Scientist: The target is a bacterial glutaredoxin, a small redox protein. The site spans parts of its helices and the loops beside them, and the binder is an 84-residue minibinder.

The target sequence is MSNQVTVFSTDTCPYCTMMKSFLEQNDVSYTEVNVQHDQAAANRLVQATGQMGVPQTNINGEWVLGFDPSRVTELLKA

The starting binder is MHPLVREFKQFARNSFRELVRDGRFTAMRQVEDFRRRLARRARRIAEENDLAVTLPFEMFGIADEQTFKAEQELKRRLRKRLNQ

The predicted pose of the binder on its target:
Amino acid sequence: MSNQVTVFSTDTCPYCTMMKSFLEQNDVSYTEVNVQHDQAAANRLVQATGQMGVPQTNINGEWVLGFDPSRVTELLKA
Amino acid sequence: MHPLVREFKQFARNSFRELVRDGRFTAMRQVEDFRRRLARRARRIAEENDLAVTLPFEMFGIADEQTFKAEQELKRRLRKRLNQ
């Protein structure tokens, strides 16, 4: 079955763009949630990770903080 | 744009300009230190002013933009060294 991948972003976020490009280049489907205009999503993200930086990527329930393609690859192999 | 976010944006842009002028982006550690400095300032502003959670995320987005520019500056400088 497919991976469940969600990328949390803001309006201006070059590293979010890099993460999305990385996922697309590896044929990984993902959902994007822009937390800059969604206070409920922003609150849930902080409650889950304790971090306010972006990108934050959830892969099948596991978190990747920042642009970290090595950890993304690791989690997708699991 | 919230005035404190605008103030943070100006601080971030000024900090970037000064570090580039002074040639400070010579390794990834300096880029990461710059990012952390911006993040600490954004967090302090948010905590001291009890800002709605979307505003700190906006400030971190600004910090990411400036950090990306710092990384591009580092890459440009490294390319120059390899071409010599």

How do they meet?

Colleague: Through the binder's third helix. Its Phe57 sits among the target's Val35, Ala42, Leu45, Val46, Met52 and Val54, while its Phe68 lies against the target's Pro14, Tyr15 and Met18. The structures here are models, so every effect on binding is computed rather than measured.

Scientist: Each mutant is built on the best design so far, the incumbent, and compared with it. What does Phe57Leu/Glu58Gln/Glu71Leu do?

Colleague: It is predicted to destabilize the complex greatly. No reliable binding arrangement emerges. The mutations remove the Phe57 ring, neutralize a side chain beside the target's Gln36, and forfeit Glu71's hydrogen bond to the target's Tyr15. Any of these could matter.

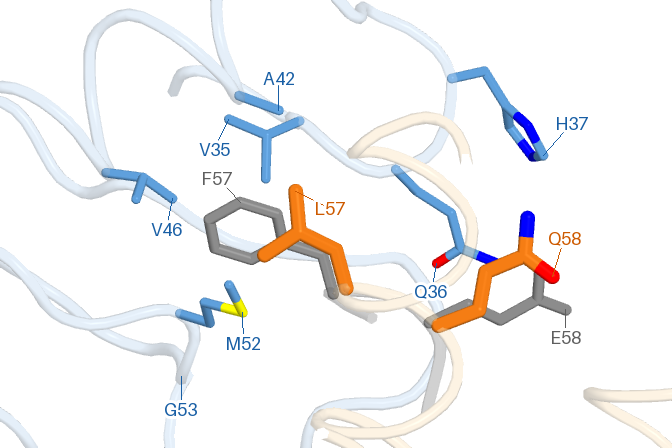
Phe57Leu/Glu58Gln near target Val35, Gln36 and Met52, with old side chains gray, new ones orange and target residues blue. The close-ups each come from a single predicted structure, whose polar contacts are dashed; the discussion ignores those that don't recur across predictions.

Scientist: And Phe57Ile/Ile62Ser/Asp64Tyr?

Colleague: That is computed to be unfavorable, and its placement is uncertain. Isoleucine may fill the hydrophobic pocket less well than a ring, but Ile62, which grazed the target's Thr12, and Asp64, beside its Tyr15, change too.

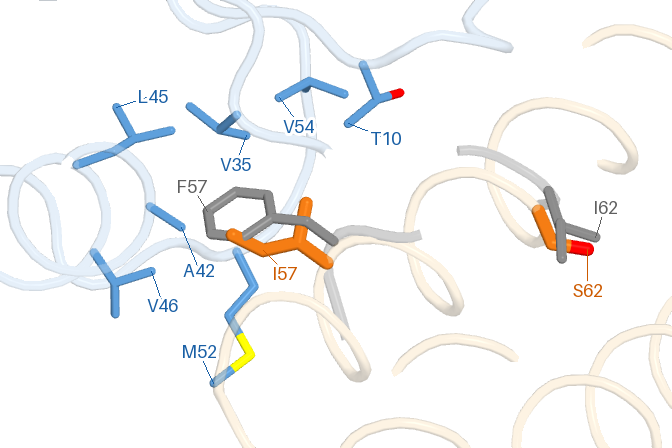
Phe57Ile/Ile62Ser with target Thr10, Val35 and Met52.

Scientist: What about Gly61Asn alone?

Colleague: It is predicted to destabilize the complex. The glycine lies just against the target's Thr10 and Thr12. The mutant has no trustworthy model, but I infer there is little room for a side chain.

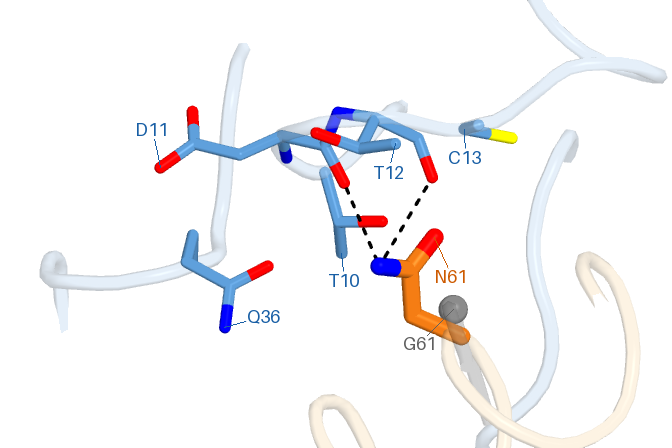
Gly61Asn with target Thr10 and Thr12.

Scientist: How does Asp64Glu fare?

Colleague: This mutation is computed to be favorable and gives a new incumbent. Both acids rest against the target's Tyr15, so the contacts don't explain the gain. Glutamate's longer reach or greater preference for helices may help.

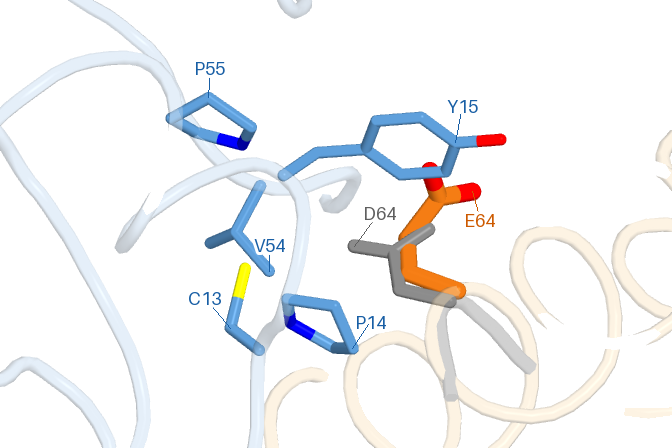
Asp64Glu with target Pro14, Tyr15 and Val54.

Scientist: With Glu64 in place, what about Val53Tyr/Phe60Trp?

Colleague: The pair is computed to be unfavorable. Valine touched the target's Ala42 and Asn43, and tyrosine also reaches its Val46 and Met52. Tryptophan keeps phenylalanine's partners, target Met52 and Gly53. Wider contact brings no benefit here, perhaps because the bulk fits awkwardly.

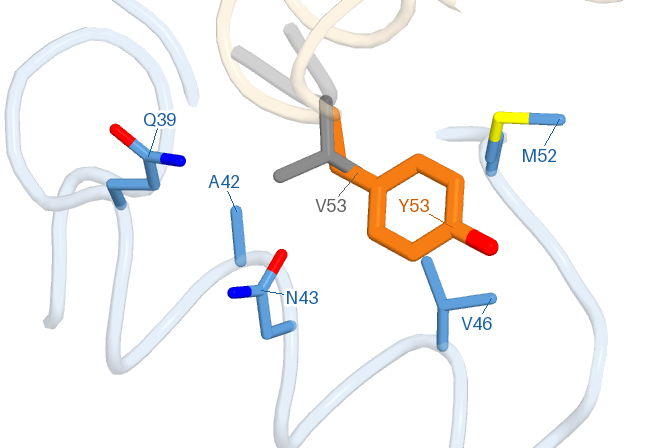
Val53Tyr with target Ala42, Asn43, Val46 and Met52.

Scientist: And Phe57Leu/Gly61Ser/Thr67Tyr?

Colleague: Together they are predicted to destabilize the complex strongly. Leucine retains only Ala42 and Met52 of the target's pocket. Ser61 hydrogen-bonds to the target's Thr10 and Thr12 backbone, and Tyr67 leans on its Tyr15. The binder's Val53 gains target Met52, but its Thr54 and Glu58 lose target Gln36, and its Phe60 loses target Gly53. The new contacts apparently cannot offset the losses.

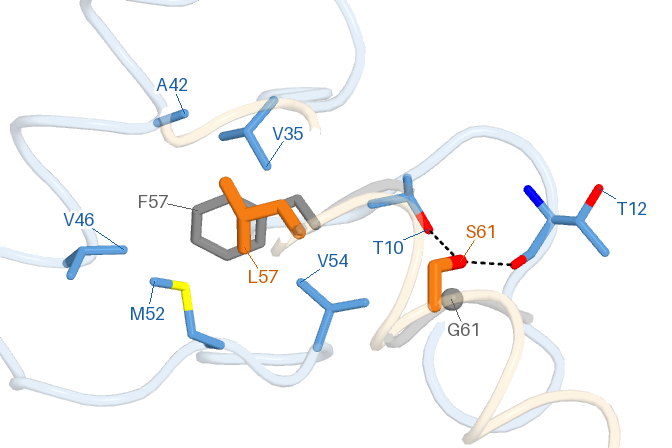
Phe57Leu/Gly61Ser with target Thr10, Thr12, Ala42 and Met52.

Scientist: What happens with Val53Ala/Pro56Thr?

Colleague: A large stabilization of the complex is predicted, making this the incumbent. Alanine keeps the target's Ala42 and gives up its Asn43, while threonine touches its Met52 as proline did. Contacts hardly account for the gain. Alanine suits helices better than valine, and threonine restores a backbone hydrogen-bond donor that proline lacks, so either might improve the helix.

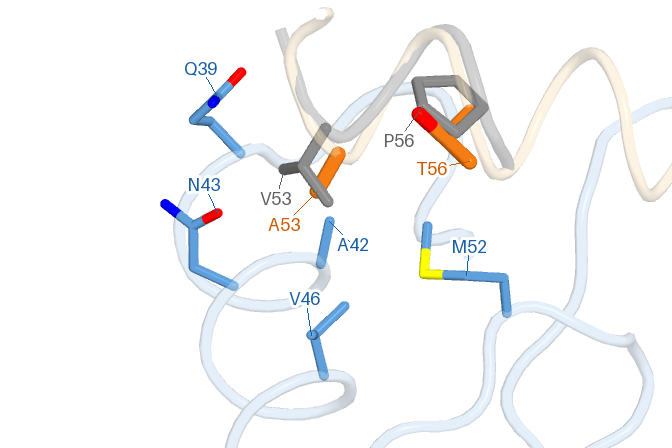
Val53Ala/Pro56Thr with target Ala42, Asn43 and Met52.

Scientist: From there, Glu64Arg/Glu65Arg/Phe68Leu?

Colleague: That is computed to be very unfavorable, with no dependable fit. In the incumbent, Glu64 touches the target's Tyr15 and Val54, and Glu65 its Thr12. Both charges reverse just as the ring covering target Pro14, Tyr15 and Met18 disappears, so the causes cannot be separated.

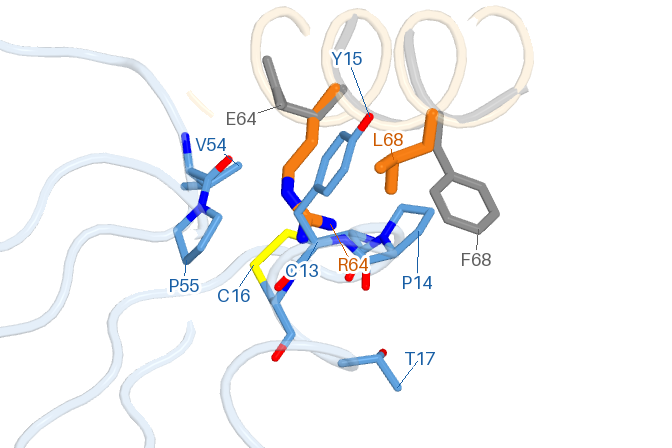
Glu64Arg/Phe68Leu laid onto the incumbent's pose, with target Pro14, Tyr15 and Val54.

Scientist: How about Phe57Val/Phe60His/Phe68Tyr?

Colleague: It is predicted to destabilize the complex severely. His60 and Tyr68 keep their predecessors' partners, but valine reaches only Val35 in the target's pocket, and the binder's Glu64 loses target Val54. The underfilled pocket seems the likeliest cause.

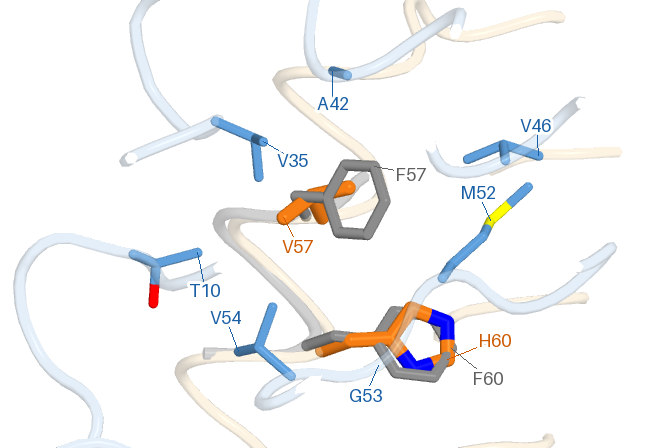
Phe57Val/Phe60His with target Val35, Met52 and Gly53.

Scientist: And Phe57Asn by itself?

Colleague: That one mutation is computed to be highly unfavorable, and the binder finds no convincing position. A small polar amide is probably a poor substitute for a ring among hydrophobic side chains.

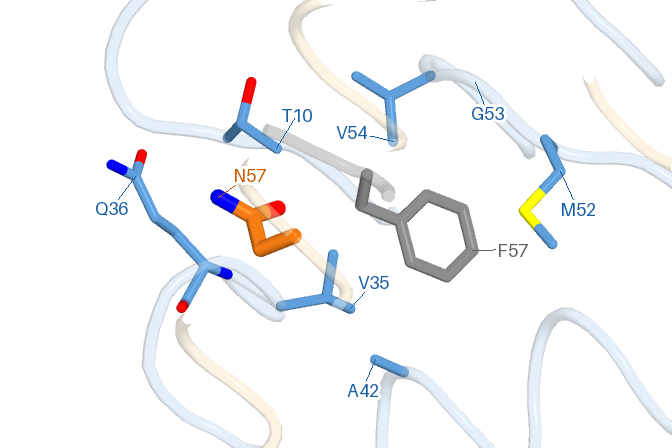
Phe57Asn with target Val35, Ala42, Met52 and Val54.

Scientist: What of Ala52Leu/Phe57Ile/Gly61Pro?

Colleague: Strong destabilization of the complex is predicted, without a reliable structure. The binder's Ala52 is in a loop and has no lasting target contact. The lost ring and a proline within the helix are more obvious suspects.

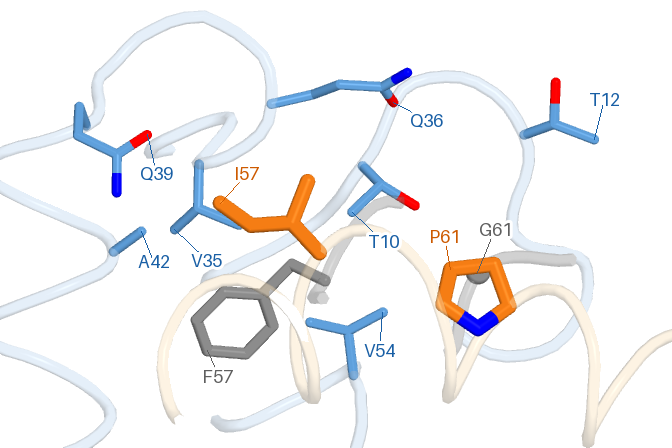
Phe57Ile/Gly61Pro with target Thr10, Thr12 and Val35.

Scientist: And Phe60Leu/Gly61Gln/Glu64Phe?

Colleague: This mutant is computed to be very unfavorable, and how it would sit is unclear. Glutamine may crowd the target's Thr10 and Thr12, though the side chains facing its Met52 and Tyr15 also change.

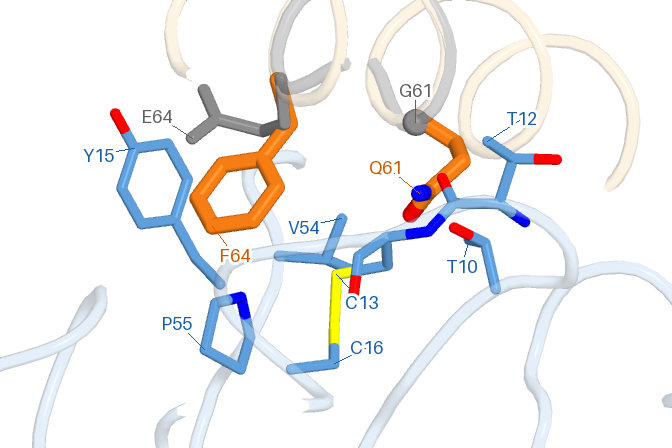
Gly61Gln/Glu64Phe laid onto the incumbent's pose, with target Thr10, Thr12 and Tyr15.

Scientist: What does Gly61Ala do?

Colleague: It is predicted to destabilize the complex greatly. Glycine skimmed the target's Thr10, Thr12 and Val54. The added methyl rests on Thr10, and the binder's Glu64 loses target Val54. I infer that even a methyl holds the helix away, which fits the losses whenever this glycine is replaced.

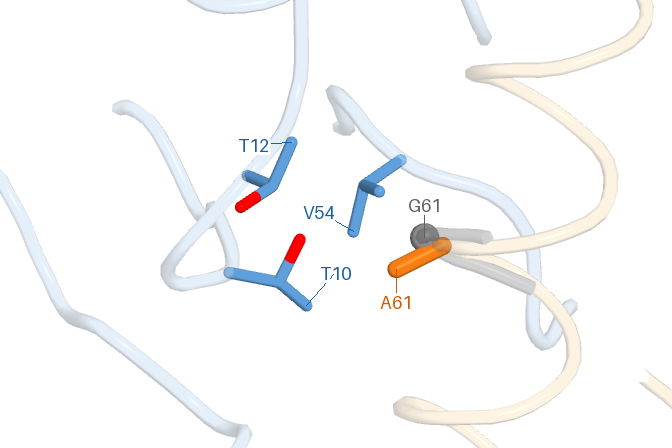
Gly61Ala with target Thr10, Thr12 and Val54.

Scientist: How does Leu19Lys/Phe57Tyr/Phe60Thr compare?

Colleague: It is computed to be favorable and becomes the incumbent. Tyrosine keeps all of phenylalanine's pocket contacts and adds a hydrogen bond to the backbone of target Gln51. Thr60 gives up target Gly53 but stays against Met52 and hydrogen-bonds to its backbone. Position 19, in the binder's first helix, has no steady target contact either way. The new bonds plausibly help, though no mutation is isolated.

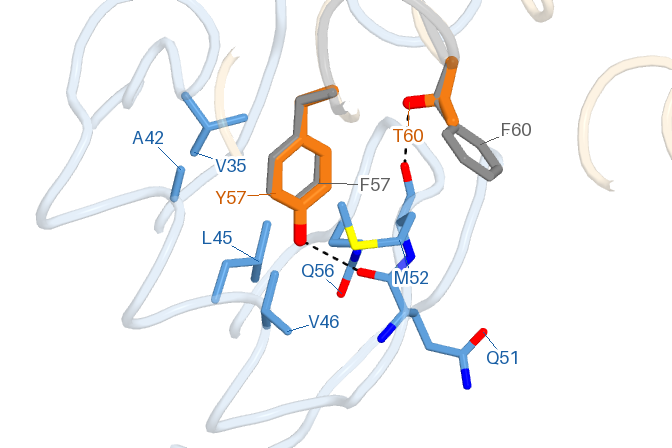
Phe57Tyr/Phe60Thr with target Val46, Gln51 and Met52.

Scientist: On that background, Tyr57Phe/Thr60Tyr/Glu64Met?

Colleague: This is predicted to destabilize the complex. The pocket stays filled, but both backbone hydrogen bonds vanish. Met64 keeps target Tyr15 and loses Val54, and the binder's Thr67 leaves Tyr15. The binder's Glu58 gains a hydrogen bond to target Gln36, and its Glu65 reaches target Pro14, apparently without compensating.

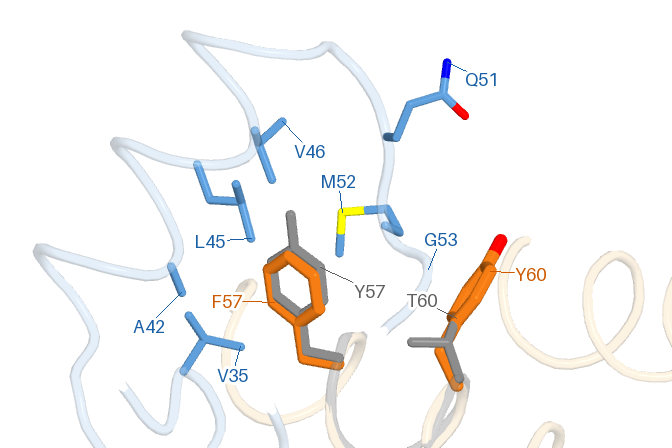
Tyr57Phe/Thr60Tyr with target Gln51, Met52 and Gly53.

Scientist: And Thr54Ile/Phe68Ala?

Colleague: The pair is computed to be highly unfavorable, with no credible docked arrangement. Threonine lay against the target's polar Gln36 and Gln39, which may suit isoleucine less. Alanine also seems too small to cover the target's Pro14, Tyr15 and Met18.

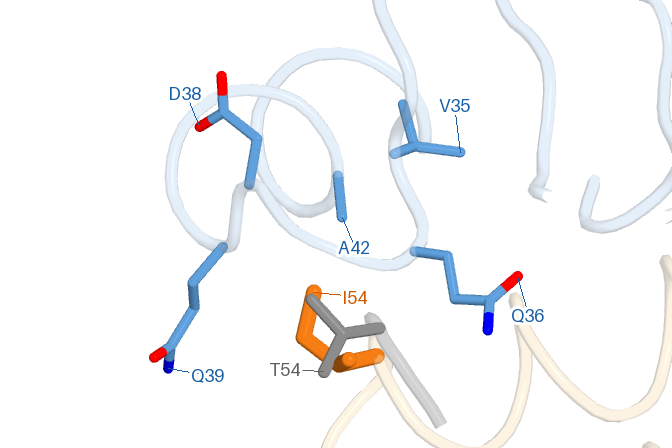
Thr54Ile laid onto the incumbent's pose, with target Gln36 and Gln39.

Scientist: What about Tyr57Pro/Glu58Lys?

Colleague: Severe destabilization of the complex is predicted, and the binder's position is unresolved. Proline removes the ring's contacts and hydrogen bond and may distort the helix, while lysine reverses the charge beside target Gln36.

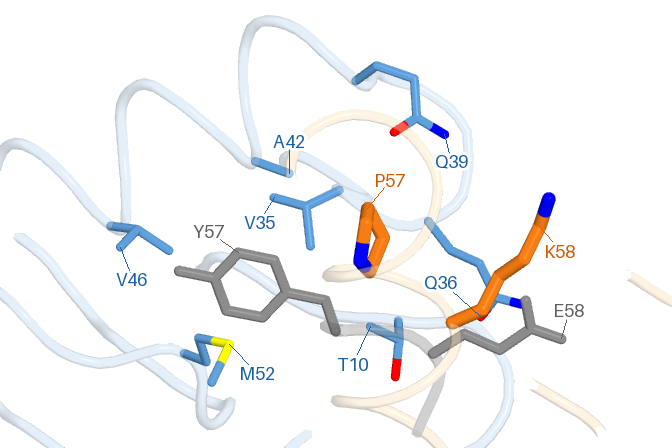
Tyr57Pro/Glu58Lys with target Val35, Gln36 and Met52.

Scientist: And Tyr57Leu alone?

Colleague: It is computed to be very unfavorable, again lacking a dependable model. Leucine is hydrophobic, so that property alone seems insufficient. The pocket appears to need the reach and flat shape of a ring.

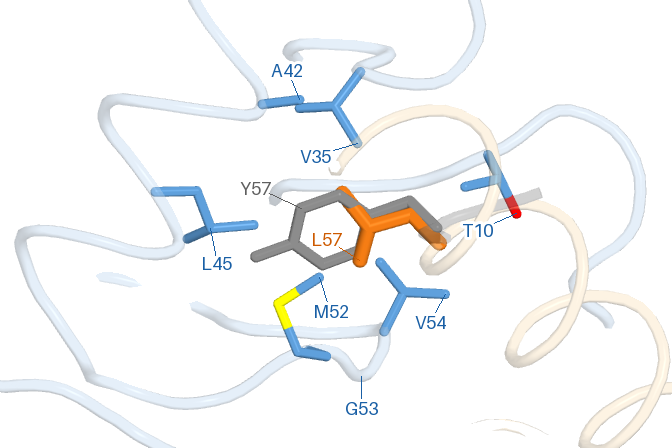
Tyr57Leu with target Val35, Leu45 and Met52.

Scientist: What does Glu65Trp do?

Colleague: It is predicted to destabilize the complex. Tryptophan keeps glutamate's contact with target Thr12 and adds Pro14, so the contacts don't explain the loss. Its bulk or the missing charge may be responsible.

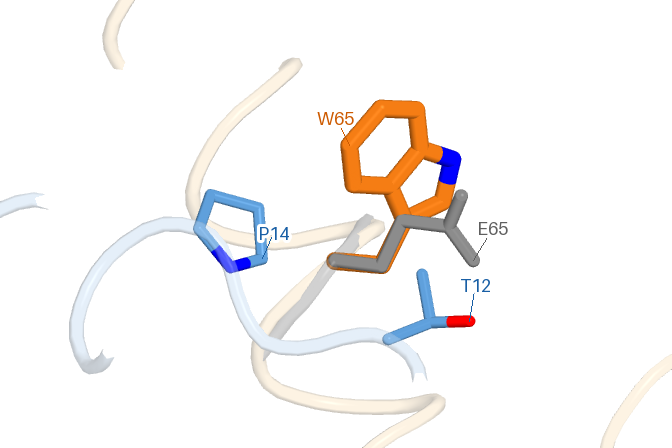
Glu65Trp with target Thr12 and Pro14.

Scientist: Which design is best overall?

Colleague: The one carrying Leu19Lys/Val53Ala/Pro56Thr/Phe57Tyr/Phe60Thr/Asp64Glu. Its interface is modeled with confidence, and it is computed to be far more favorable than the start.

Its sequence is MHPLVREFKQFARNSFREKVRDGRFTAMRQVEDFRRRLARRARRIAEENDLAATLTYEMTGIAEEQTFKAEQELKRRLRKRLNQ

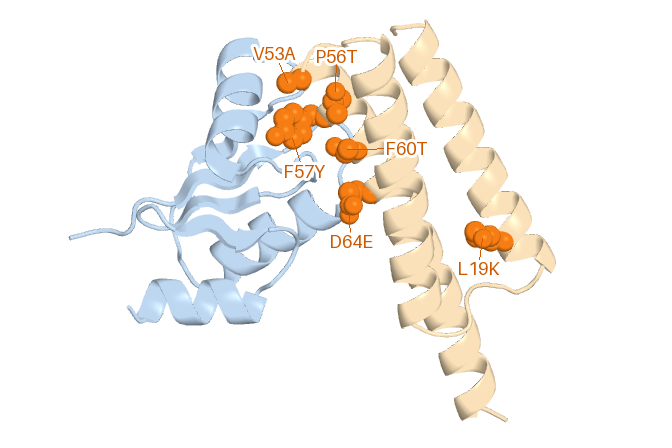
The whole final complex, with the target pale blue, the binder pale orange and side chains that differ from the start as orange spheres.

Scientist: So what does this target want from a binder?

Colleague: The predictions favor an aromatic ring at binder position 57 to fill the hydrophobic pocket, and glycine at 61, where the helix passes the target's Thr10 and Thr12. Tyr57 and Thr60 together offer hydrogen bonds to the target's loop backbone. Ala53 and Thr56 are favored as a pair, and glutamate is preferred to aspartate at 64, beside the target's Tyr15.

They also support keeping Phe68 over the target's Pro14, Tyr15 and Met18, along with the polar contacts of the binder's Thr54, Glu58 and Glu71, although those positions change only in combinations. They argue against nonaromatic residues at 57, any side chain at 61, and bulky additions such as Trp65 or Tyr53 with Trp60, even when these touch more of the target.